# Side-chain swaps in a minibinder against an aspartate carbamoyltransferase regulatory chain

The target was the aspartate carbamoyltransferase regulatory chain from a Planctomycetota bacterium.

Target sequence: MSTTEPSTGSSTRIRQVEAISNGTVVDHIPSAVTLKVAQLLTGSNDQVFVGMNLRSSRSARKGVVKIAGRELDARILSCLALIAPEATVSIIRDYGVVKKFAVPVPDRFEGVARCANPNCVTTHERWTTRFQVVSRQPLIVRCIYCERSFAGADLSLL

Starting binder sequence: MKYRLKDGDYESIIEFDEPPSSFGFRLNPNIKVVIIFDDEDVNKLIKGEKIEIELDGPEQSITIERL

A model of the two together, with the target as the first chain:
Amino acid sequence: MSTTEPSTGSSTRIRQVEAISNGTVVDHIPSAVTLKVAQLLTGSNDQVFVGMNLRSSRSARKGVVKIAGRELDARILSCLALIAPEATVSIIRDYGVVKKFAVPVPDRFEGVARCANPNCVTTHERWTTRFQVVSRQPLIVRCIYCERSFAGADLSLL
Amino acid sequence: MKYRLKDGDYESIIEFDEPPSSFGFRLNPNIKVVIIFDDEDVNKLIKGEKIEIELDGPEQSITIERL
């Protein structure tokens, strides 16, 4: 009968990753940070499904993360913006997308990542870390205290 | 057919009756991962070529090759 191979479109390949009835899908995640995003989204009682090595017209290879039963809060969205700024977020209800948006990348990040400079005051004292965005493509941030710059994806999230 | 999967120092042998279009595993009890193979990936596996899946930057990857 039909000998149809998997389609070349990313939506067909995403179907090989288990569907969720309600929750959140983060799509267009660079391969290098897809598992980092999955761990960011996953709590102790969550079910998370990850697709890796998907071909995309927007990038060479990408990942998708589906988390059942949860929407992302503002802190998680900030963390996501720092490590996967080109990702998109879809809210799922009854197996359907009810909202879809690009991850909003703010002008600054506060309280979402540890400064990677071991000599920074924020490493030894209970100060909220604060980073100013200095480039968006690639995403580069500068700590306002020690003034060192880092790639967003390289920072350790709090 | 038999394939060698390497993840750092960890190695396993997996077997499929047909050319694979995906490979699944659990990272932990909460996270299930599926690696998706497109036509190019499947062709490489059939030819015995290595596929490398980047996990956590360029220094960490999963490789899959036909034995």
């Amino acid at each position: 009968m039909s000998t149809t191979e998997p389609s070349t479109g990313s939506s067909t390949r995403i179907r090989q990753v288990e569907a969720i009835s309600n929750g959140t899908v983060v799509d267009h995640i660079p391969s290098a940070v897809t598992l980092k995003v999955a761990q960011l989204l996953t709590g102790s009682n969550d079910q998370v499904f990850v697709g890796m090595n998907l071909r995309s017209s927007r990038s060479a290879r990408k990942g998708v993360v589906k988390i059942a039963g949860r929407e992302l809060d503002a802190r998680i969205l900030s963390c996501l913006a720092l490590i996967a700024p080109e990702a998109t977020v879809s809210i799922i209800r009854d197996y359907g997308v009810v909202k879809k948006f690009a991850v909003p990348v703010p002008d600054r990040f506060e309280g979402v990542a540890r400064c990677a400079n071991p000599n920074c005051v924020t490493t030894h004292e209970r100060w909220t870390t604060r980073f100013q965005v200095v480039s968006r493509q690639p995403l580069i941030v500068r700590c306002i205290y020690c003034e060192r710059s880092f790639a967003g994806a390289d920072l350790s999230l709090l | 057919m038999k394939y060698r999967l390497k993840d750092g120092d960890y190695e396993s042998i997996i077997e499929f009756d047909e050319p694979p279009s995906s490979f699944g595993f659990r990272l932990n009890p909460n996270i299930k991962v599926v690696i998706i193979f497109d036509d190019e990936d499947v062709n490489k596996l059939i030819k015995g070529e290595k596929i490398e899946i980047e996990l956590d930057g360029p220094e960490q990857s999963i490789t899959i090759e036909r034995l």

All structures, and all judgements of whether a swap helped, hurt or left binding alone, came from computation rather than measurement.

## The loop before the helix and the fifth strand

Trial 1 made three swaps in the starting binder: F to R at position 37, D to I at position 38 and I to V at position 53. Computed binding went down sharply. Originally, the F37 backbone hydrogen-bonded to target R13, D38 formed salt bridges with target R55 and R61, and I53 rested against target N53. The variant could not be placed reliably, and the starting design remained the template for further swaps.

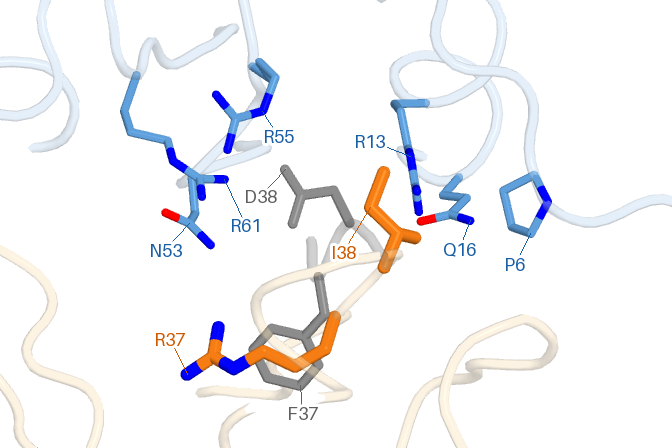
D to I at position 38 and F to R at position 37, overlaid on the earlier pose, with old side chains in gray, new ones in orange and target residues, including R13, R55 and R61, in blue. Throughout, dashed lines are the polar contacts of just the one model drawn; the description keeps to bonds found in a majority of the models.

Trial 2, E to R at position 54 in the fifth strand, gave a better predicted binder, which became the template. Glutamate had packed against target A32, whereas arginine only grazed target S31 and A32. Binder V34 gained contact with target V17, and binder D56 gained a backbone hydrogen bond to target A32 while approaching the like-charged target D154. The benefit may therefore have been indirect.

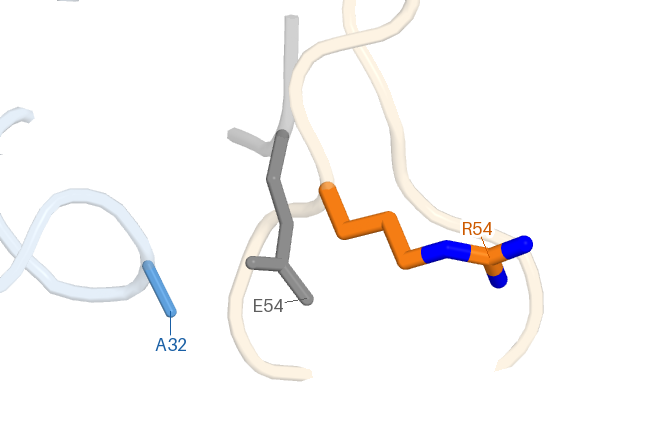
E to R at position 54, beside target A32.

Trial 3 tested F to R at position 37 alone and scored far below the template. This loop phenylalanine had only brushed target N53, yet replacing it left no dependable pose. Lost packing seemed an insufficient explanation; the added positive charge may have been unwelcome near the target's arginines.

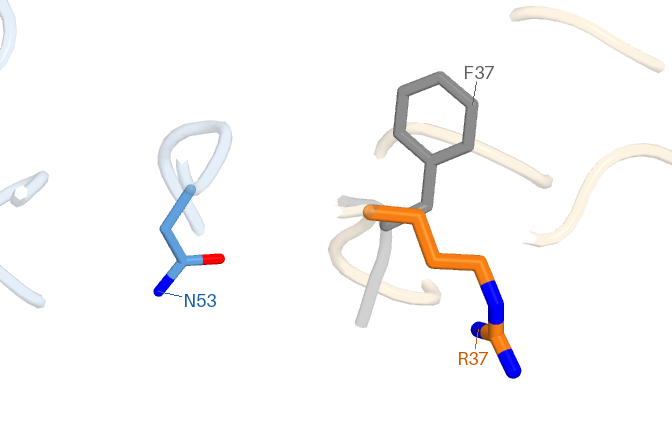
F to R at position 37, beside target N53.

## The flanking strands and adjoining positions

In trial 4, F to W at position 16 left computed binding about the same, and the swap was not kept. Phenylalanine, in the second strand, had scarcely reached target T4, and the larger tryptophan found no lasting partner.

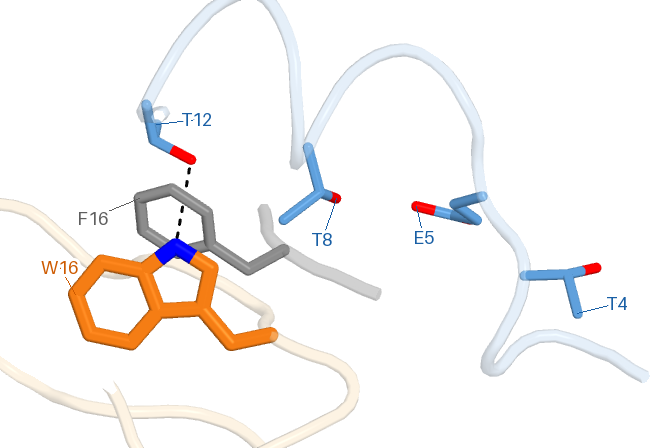
F to W at position 16, with target T4, E5, T8 and T12.

Trial 5 combined S to A at position 22, N to L at position 30 and I to N at position 31, producing a far poorer predicted binder. In the template, S22 made only glancing contact, but N30 hydrogen-bonded to the backbone of target S44 and D46, and I31 nestled among target A38, Q39, T42 and V48. The variant had no reliable pose. Reversing this polar and nonpolar pair was a plausible cause, though no swap was isolated.

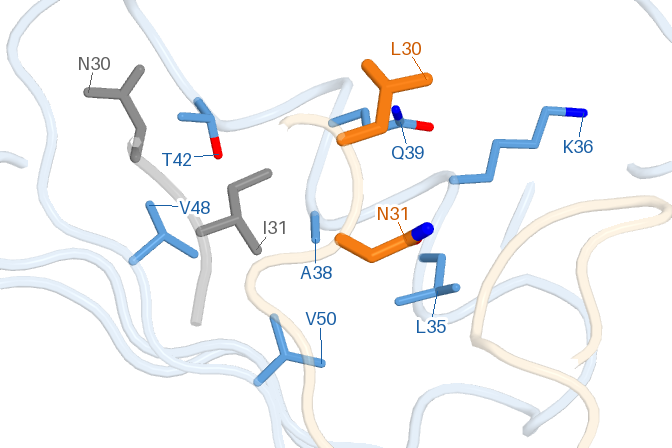
N to L at position 30 and I to N at position 31, overlaid on the earlier pose near target A38, Q39, T42 and V48.

With D to F at position 7 in trial 6, computed binding went up, and the variant became the template. The first-strand aspartate had made no persistent contact, while phenylalanine lay against target L35. Binder S22 also gained contact with target R15. An aromatic ring can shield a leucine from water far better than a carboxylate can, which probably explained the gain.

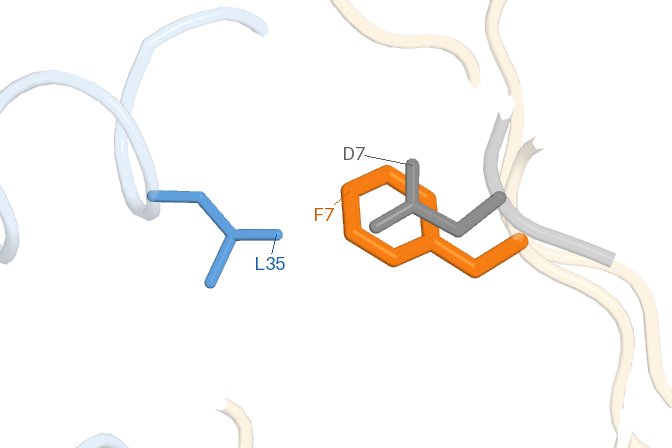
D to F at position 7, beside target L35.

Trial 7 swapped Y to S at position 10, F to H at position 25 and K to M at position 32, and scored below the template. Positions 10 and 25 had no steady target partners before or after. Methionine preserved lysine's backbone hydrogen bonds to target V48 and V50 and its packing against target F49. However, the pose moved, separating binder S22 from target R15 and binder L27 from target Q39. The local contacts did not reveal which swap was responsible.

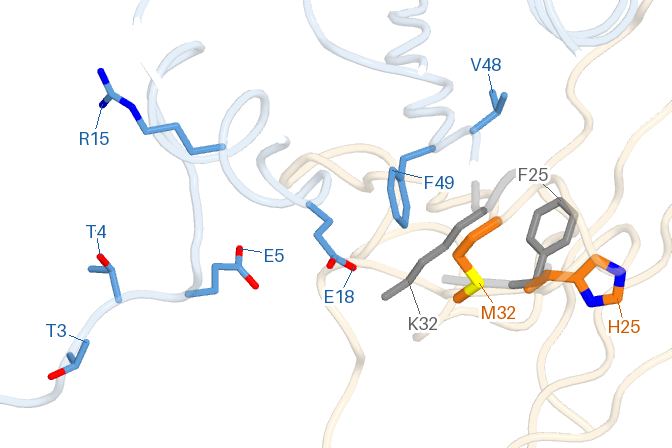
K to M at position 32 and F to H at position 25, with target R15, E18, V48 and F49.

## The paired fourth strand and nearby loops

Trial 8 changed K to Y at position 32, V to E at position 34 and I to D at position 36. Computed binding went down. These fourth-strand positions kept their backbone pairing with target V48, V50 and M52, but position 34 lost its packing against target R15. Despite new contacts elsewhere, binder L27, I31 and E40 parted from target Q39, V48 and R55, respectively. Backbone pairing alone was apparently not enough.

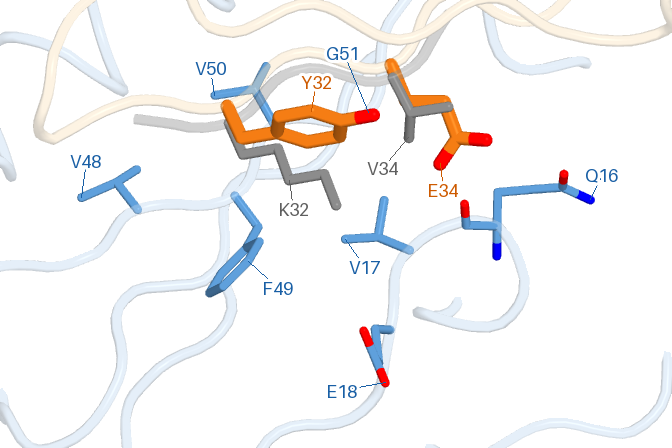
K to Y at position 32 and V to E at position 34, with target Q16 to E18 and V48 to G51.

Trial 9, I to Q at position 36, also yielded a poorer predicted binder. Glutamine retained the backbone hydrogen bonds to target M52 and N53 and still touched target L54, but the salt bridge from binder E40 to target R55 disappeared. Nonpolar isoleucine was probably a better neighbour for that leucine than either glutamine or aspartate.

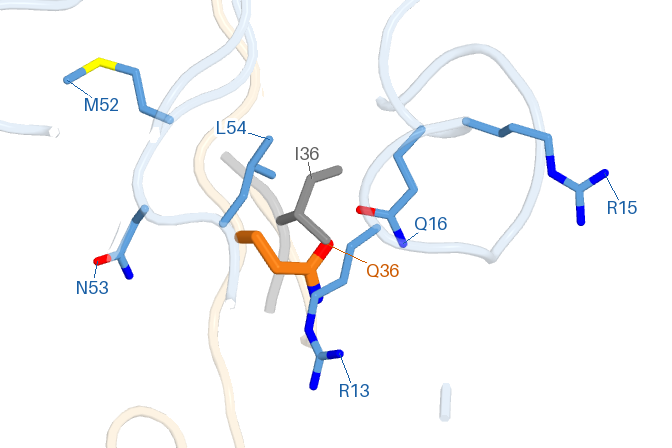
I to Q at position 36, with target Q16, M52, N53 and L54.

Computed binding fell in trial 10 with V to M at position 33. Both side chains lay against target V50 and M52. Binder K32 and I36 gained contacts with target E18 and Q16, while binder S22, L27 and I31 lost theirs with target R15, Q39 and A38. Compact, beta-branched valine favors strands and may have fitted this site better than the longer methionine.

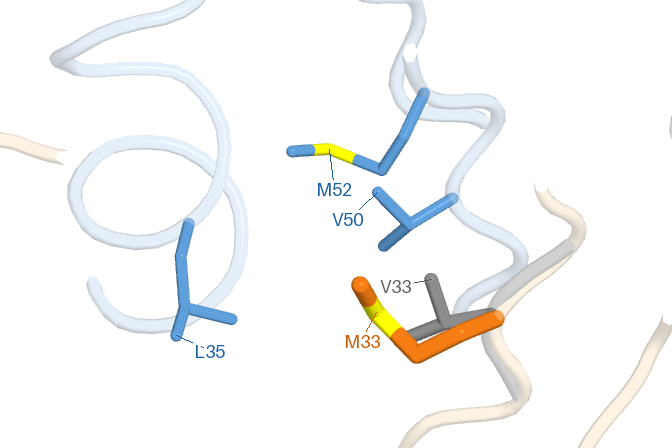
V to M at position 33, with target L35, V50 and M52.

In trial 11, L to H at position 55 scored below the template. The loop leucine had leaned on target A32, whereas histidine met target L35. Binder L27 and I31 both lost target Q39, and binder S22 lost target R15. A polar ring may have sat awkwardly on this nonpolar patch.

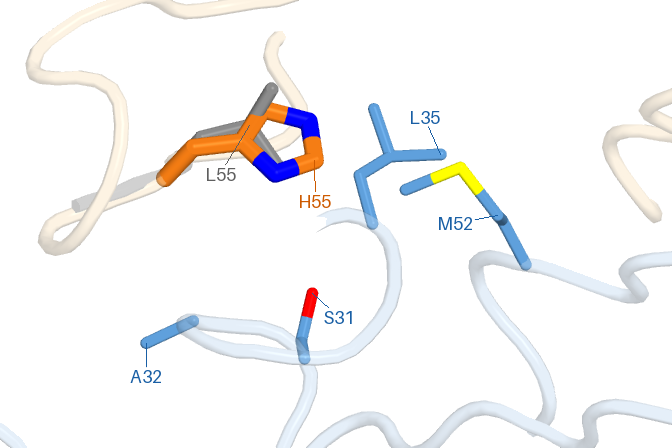
L to H at position 55, with target S31, A32, L35 and M52.

Trial 12 introduced S to D at position 22, N to K at position 30 and I to H at position 31, making a poorer predicted binder. Position 22 let go of target R15. Lysine hydrogen-bonded to the backbone of target G43 and S44 instead of S44 and D46. Histidine formed a hydrogen bond to target T42 but lacked isoleucine's contact with target Q39. The new polar contacts apparently did not offset the combined losses.

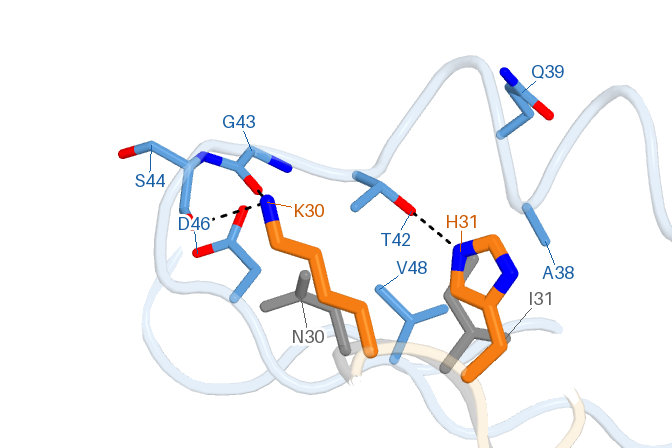
N to K at position 30 and I to H at position 31, with target A38, T42, G43, S44 and V48.

Trial 13 isolated D to I at position 38, and computed binding went down. Isoleucine still touched target R55 and R61 but could not reproduce aspartate's salt bridges to them. This suggested that the arginine pair favored a negative charge over simple packing.

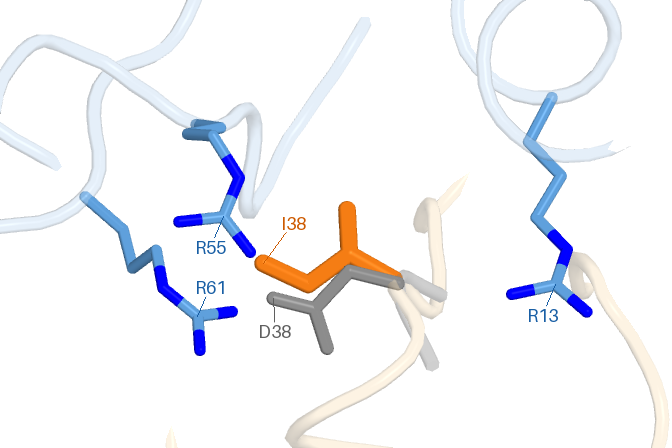
D to I at position 38, with target R13, R55 and R61.

Trial 14 combined I to T at position 31, K to L at position 32 and D to Q at position 56, and scored below the template. Of isoleucine's partners, the smaller threonine kept only target V48. Leucine maintained the strand pairing, and glutamine kept the backbone bond to target A32 but not the packing. The binder shifted, and its S22, L27 and N30 lost contacts. Underfilling the site at position 31 may have contributed.

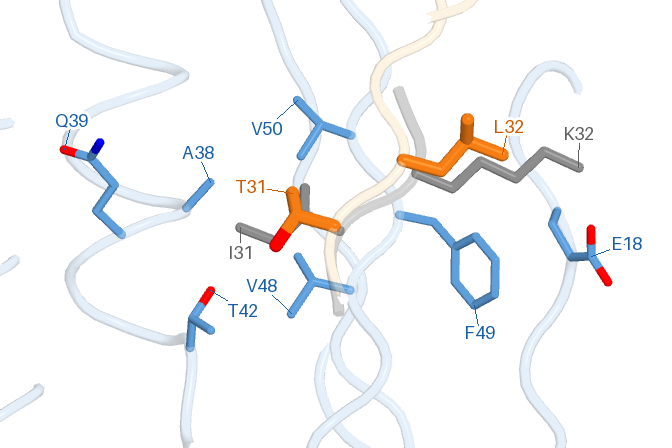
K to L at position 32 and I to T at position 31, with target A38, Q39, T42, V48 and F49.

## The helix and the interface rim

Trial 15 swapped Y to I at position 10, V to E at position 34 and E to G at position 40. The result was a better predicted binder, and all three swaps entered the template. Position 10 still had no steady target contact. Position 34 kept its backbone bonds but left target R15, and glycine removed the helix's salt bridge to target R55. Binder I35 newly packed against target M52. These contacts did not clearly explain the gain, and no single swap could be credited.

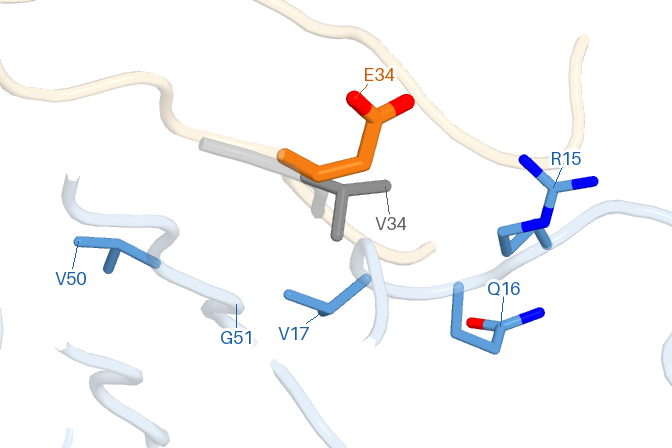
V to E at position 34, with target R15, Q16, V17, V50 and G51.

In trial 16, N to D at position 43, R to E at position 54 and I to A at position 62 sent computed binding steeply down. Helix position 43 made no lasting contact in either form. Alanine lost the sixth-strand isoleucine's contact with target M52, and in a shifted pose the backbone of position 54 reached target R61. Binder L27, V33 and D41 lost contacts, while K32, D38 and D39 gained some. Both reduced packing and reversal of the earlier swap at position 54 could have mattered.

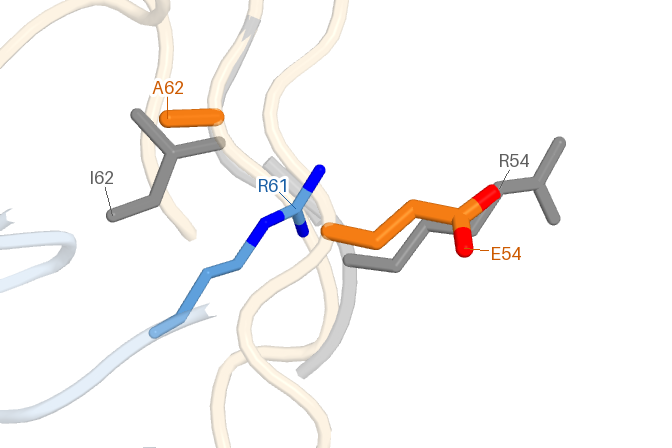
I to A at position 62 and R to E at position 54, with the old binder overlaid on the new pose and target R61 drawn.

Trial 17, I to V at position 14, scored about level with the template and was not carried forward. Neither second-strand side chain engaged the target steadily, and a new contact between binder E34 and target Q16 brought no evident benefit.

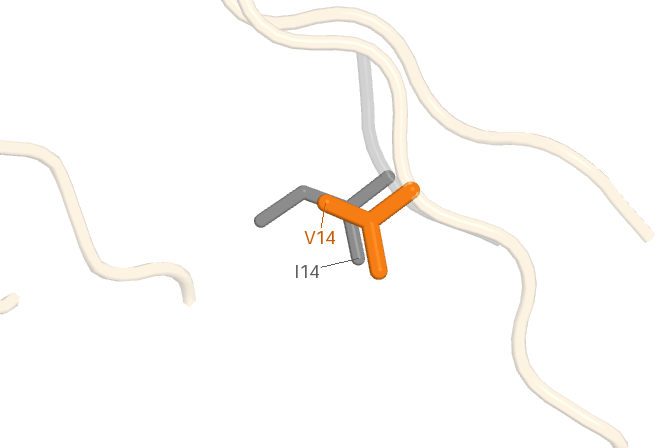
I to V at position 14, with no target residue near enough to draw.

Trial 18 changed S to I at position 21, N to Y at position 30 and D to R at position 38, giving a much poorer predicted binder. Isoleucine gained packing against target R13 and I14. Tyrosine lay against target T42 and N45 but lost asparagine's hydrogen bonds to target S44 and D46. Arginine removed the salt bridges at position 38 and put a like charge beside target R55. These polar losses probably outweighed the added packing.

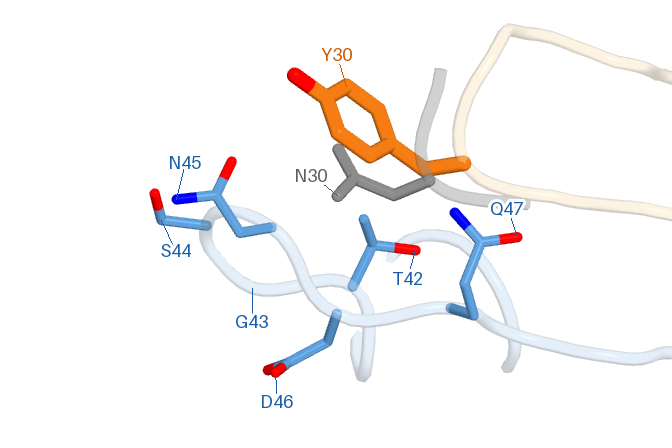
N to Y at position 30, with target T42 to Q47.

Trial 19 made the swaps L to A at position 27, N to R at position 30 and D to K at position 41, and scored far below the template. Previously, L27 had touched target Q39, N30 had bonded to the target's loop backbone, and D41 had hydrogen-bonded to target N53 and paired with target R61. No trustworthy pose emerged, so charge repulsion at position 41 remained only one possible cause.

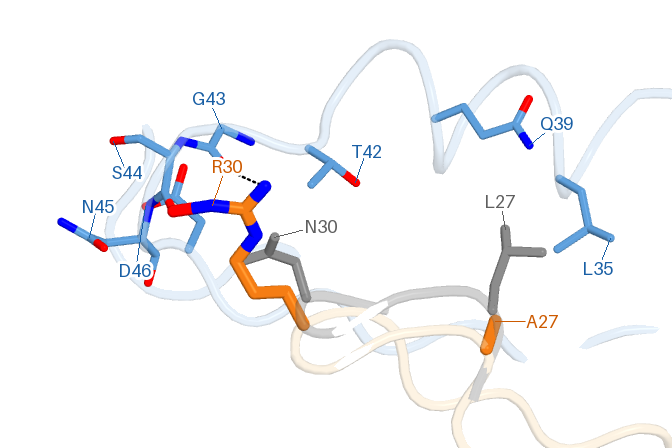
N to R at position 30 and L to A at position 27, with target Q39, T42, S44 and D46.

## The interface as a whole

The best design came from trial 15. It carried D to F at position 7, Y to I at position 10, V to E at position 34, E to G at position 40 and E to R at position 54. It was a far better predicted binder than the start, with a confidently modelled interface.

Final binder sequence: MKYRLKFGDIESIIEFDEPPSSFGFRLNPNIKVEIIFDDGDVNKLIKGEKIEIRLDGPEQSITIERL

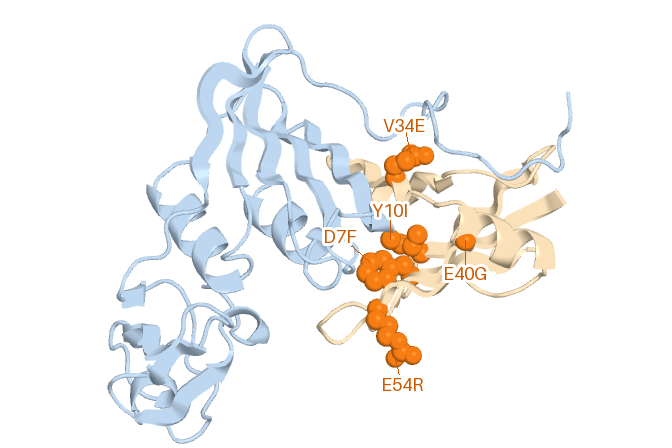
The final complex, with the target in pale blue, the binder in pale orange and side chains that differ from the start as orange spheres.

The predictions favored a binder strand whose backbone, at positions 32, 34 and 36, paired with target V48, V50 and M52. Around it they favored nonpolar side chains: I31 among target A38, Q39, T42 and V48, compact V33 against target V50 and M52, I36 on target L54, L55 on target A32 and aromatic F7 over target L35. Binder L27 and I62 added packing, although neither was tested alone.

At the strand's ends, the preferred side chains were polar: N30 for the backbone of target S44 and D46, and acidic D38 and D41 for the patch formed by target R55 and R61. Arginine was preferred to glutamate at position 54, for unclear reasons. Single swaps argued against arginine at position 37, methionine at 33, glutamine at 36, histidine at 55 and loss of the acid at 38. Combined swaps argued, less directly, against replacing N30, making position 31 polar, or facing the target's arginines with positive charge at positions 38 or 41.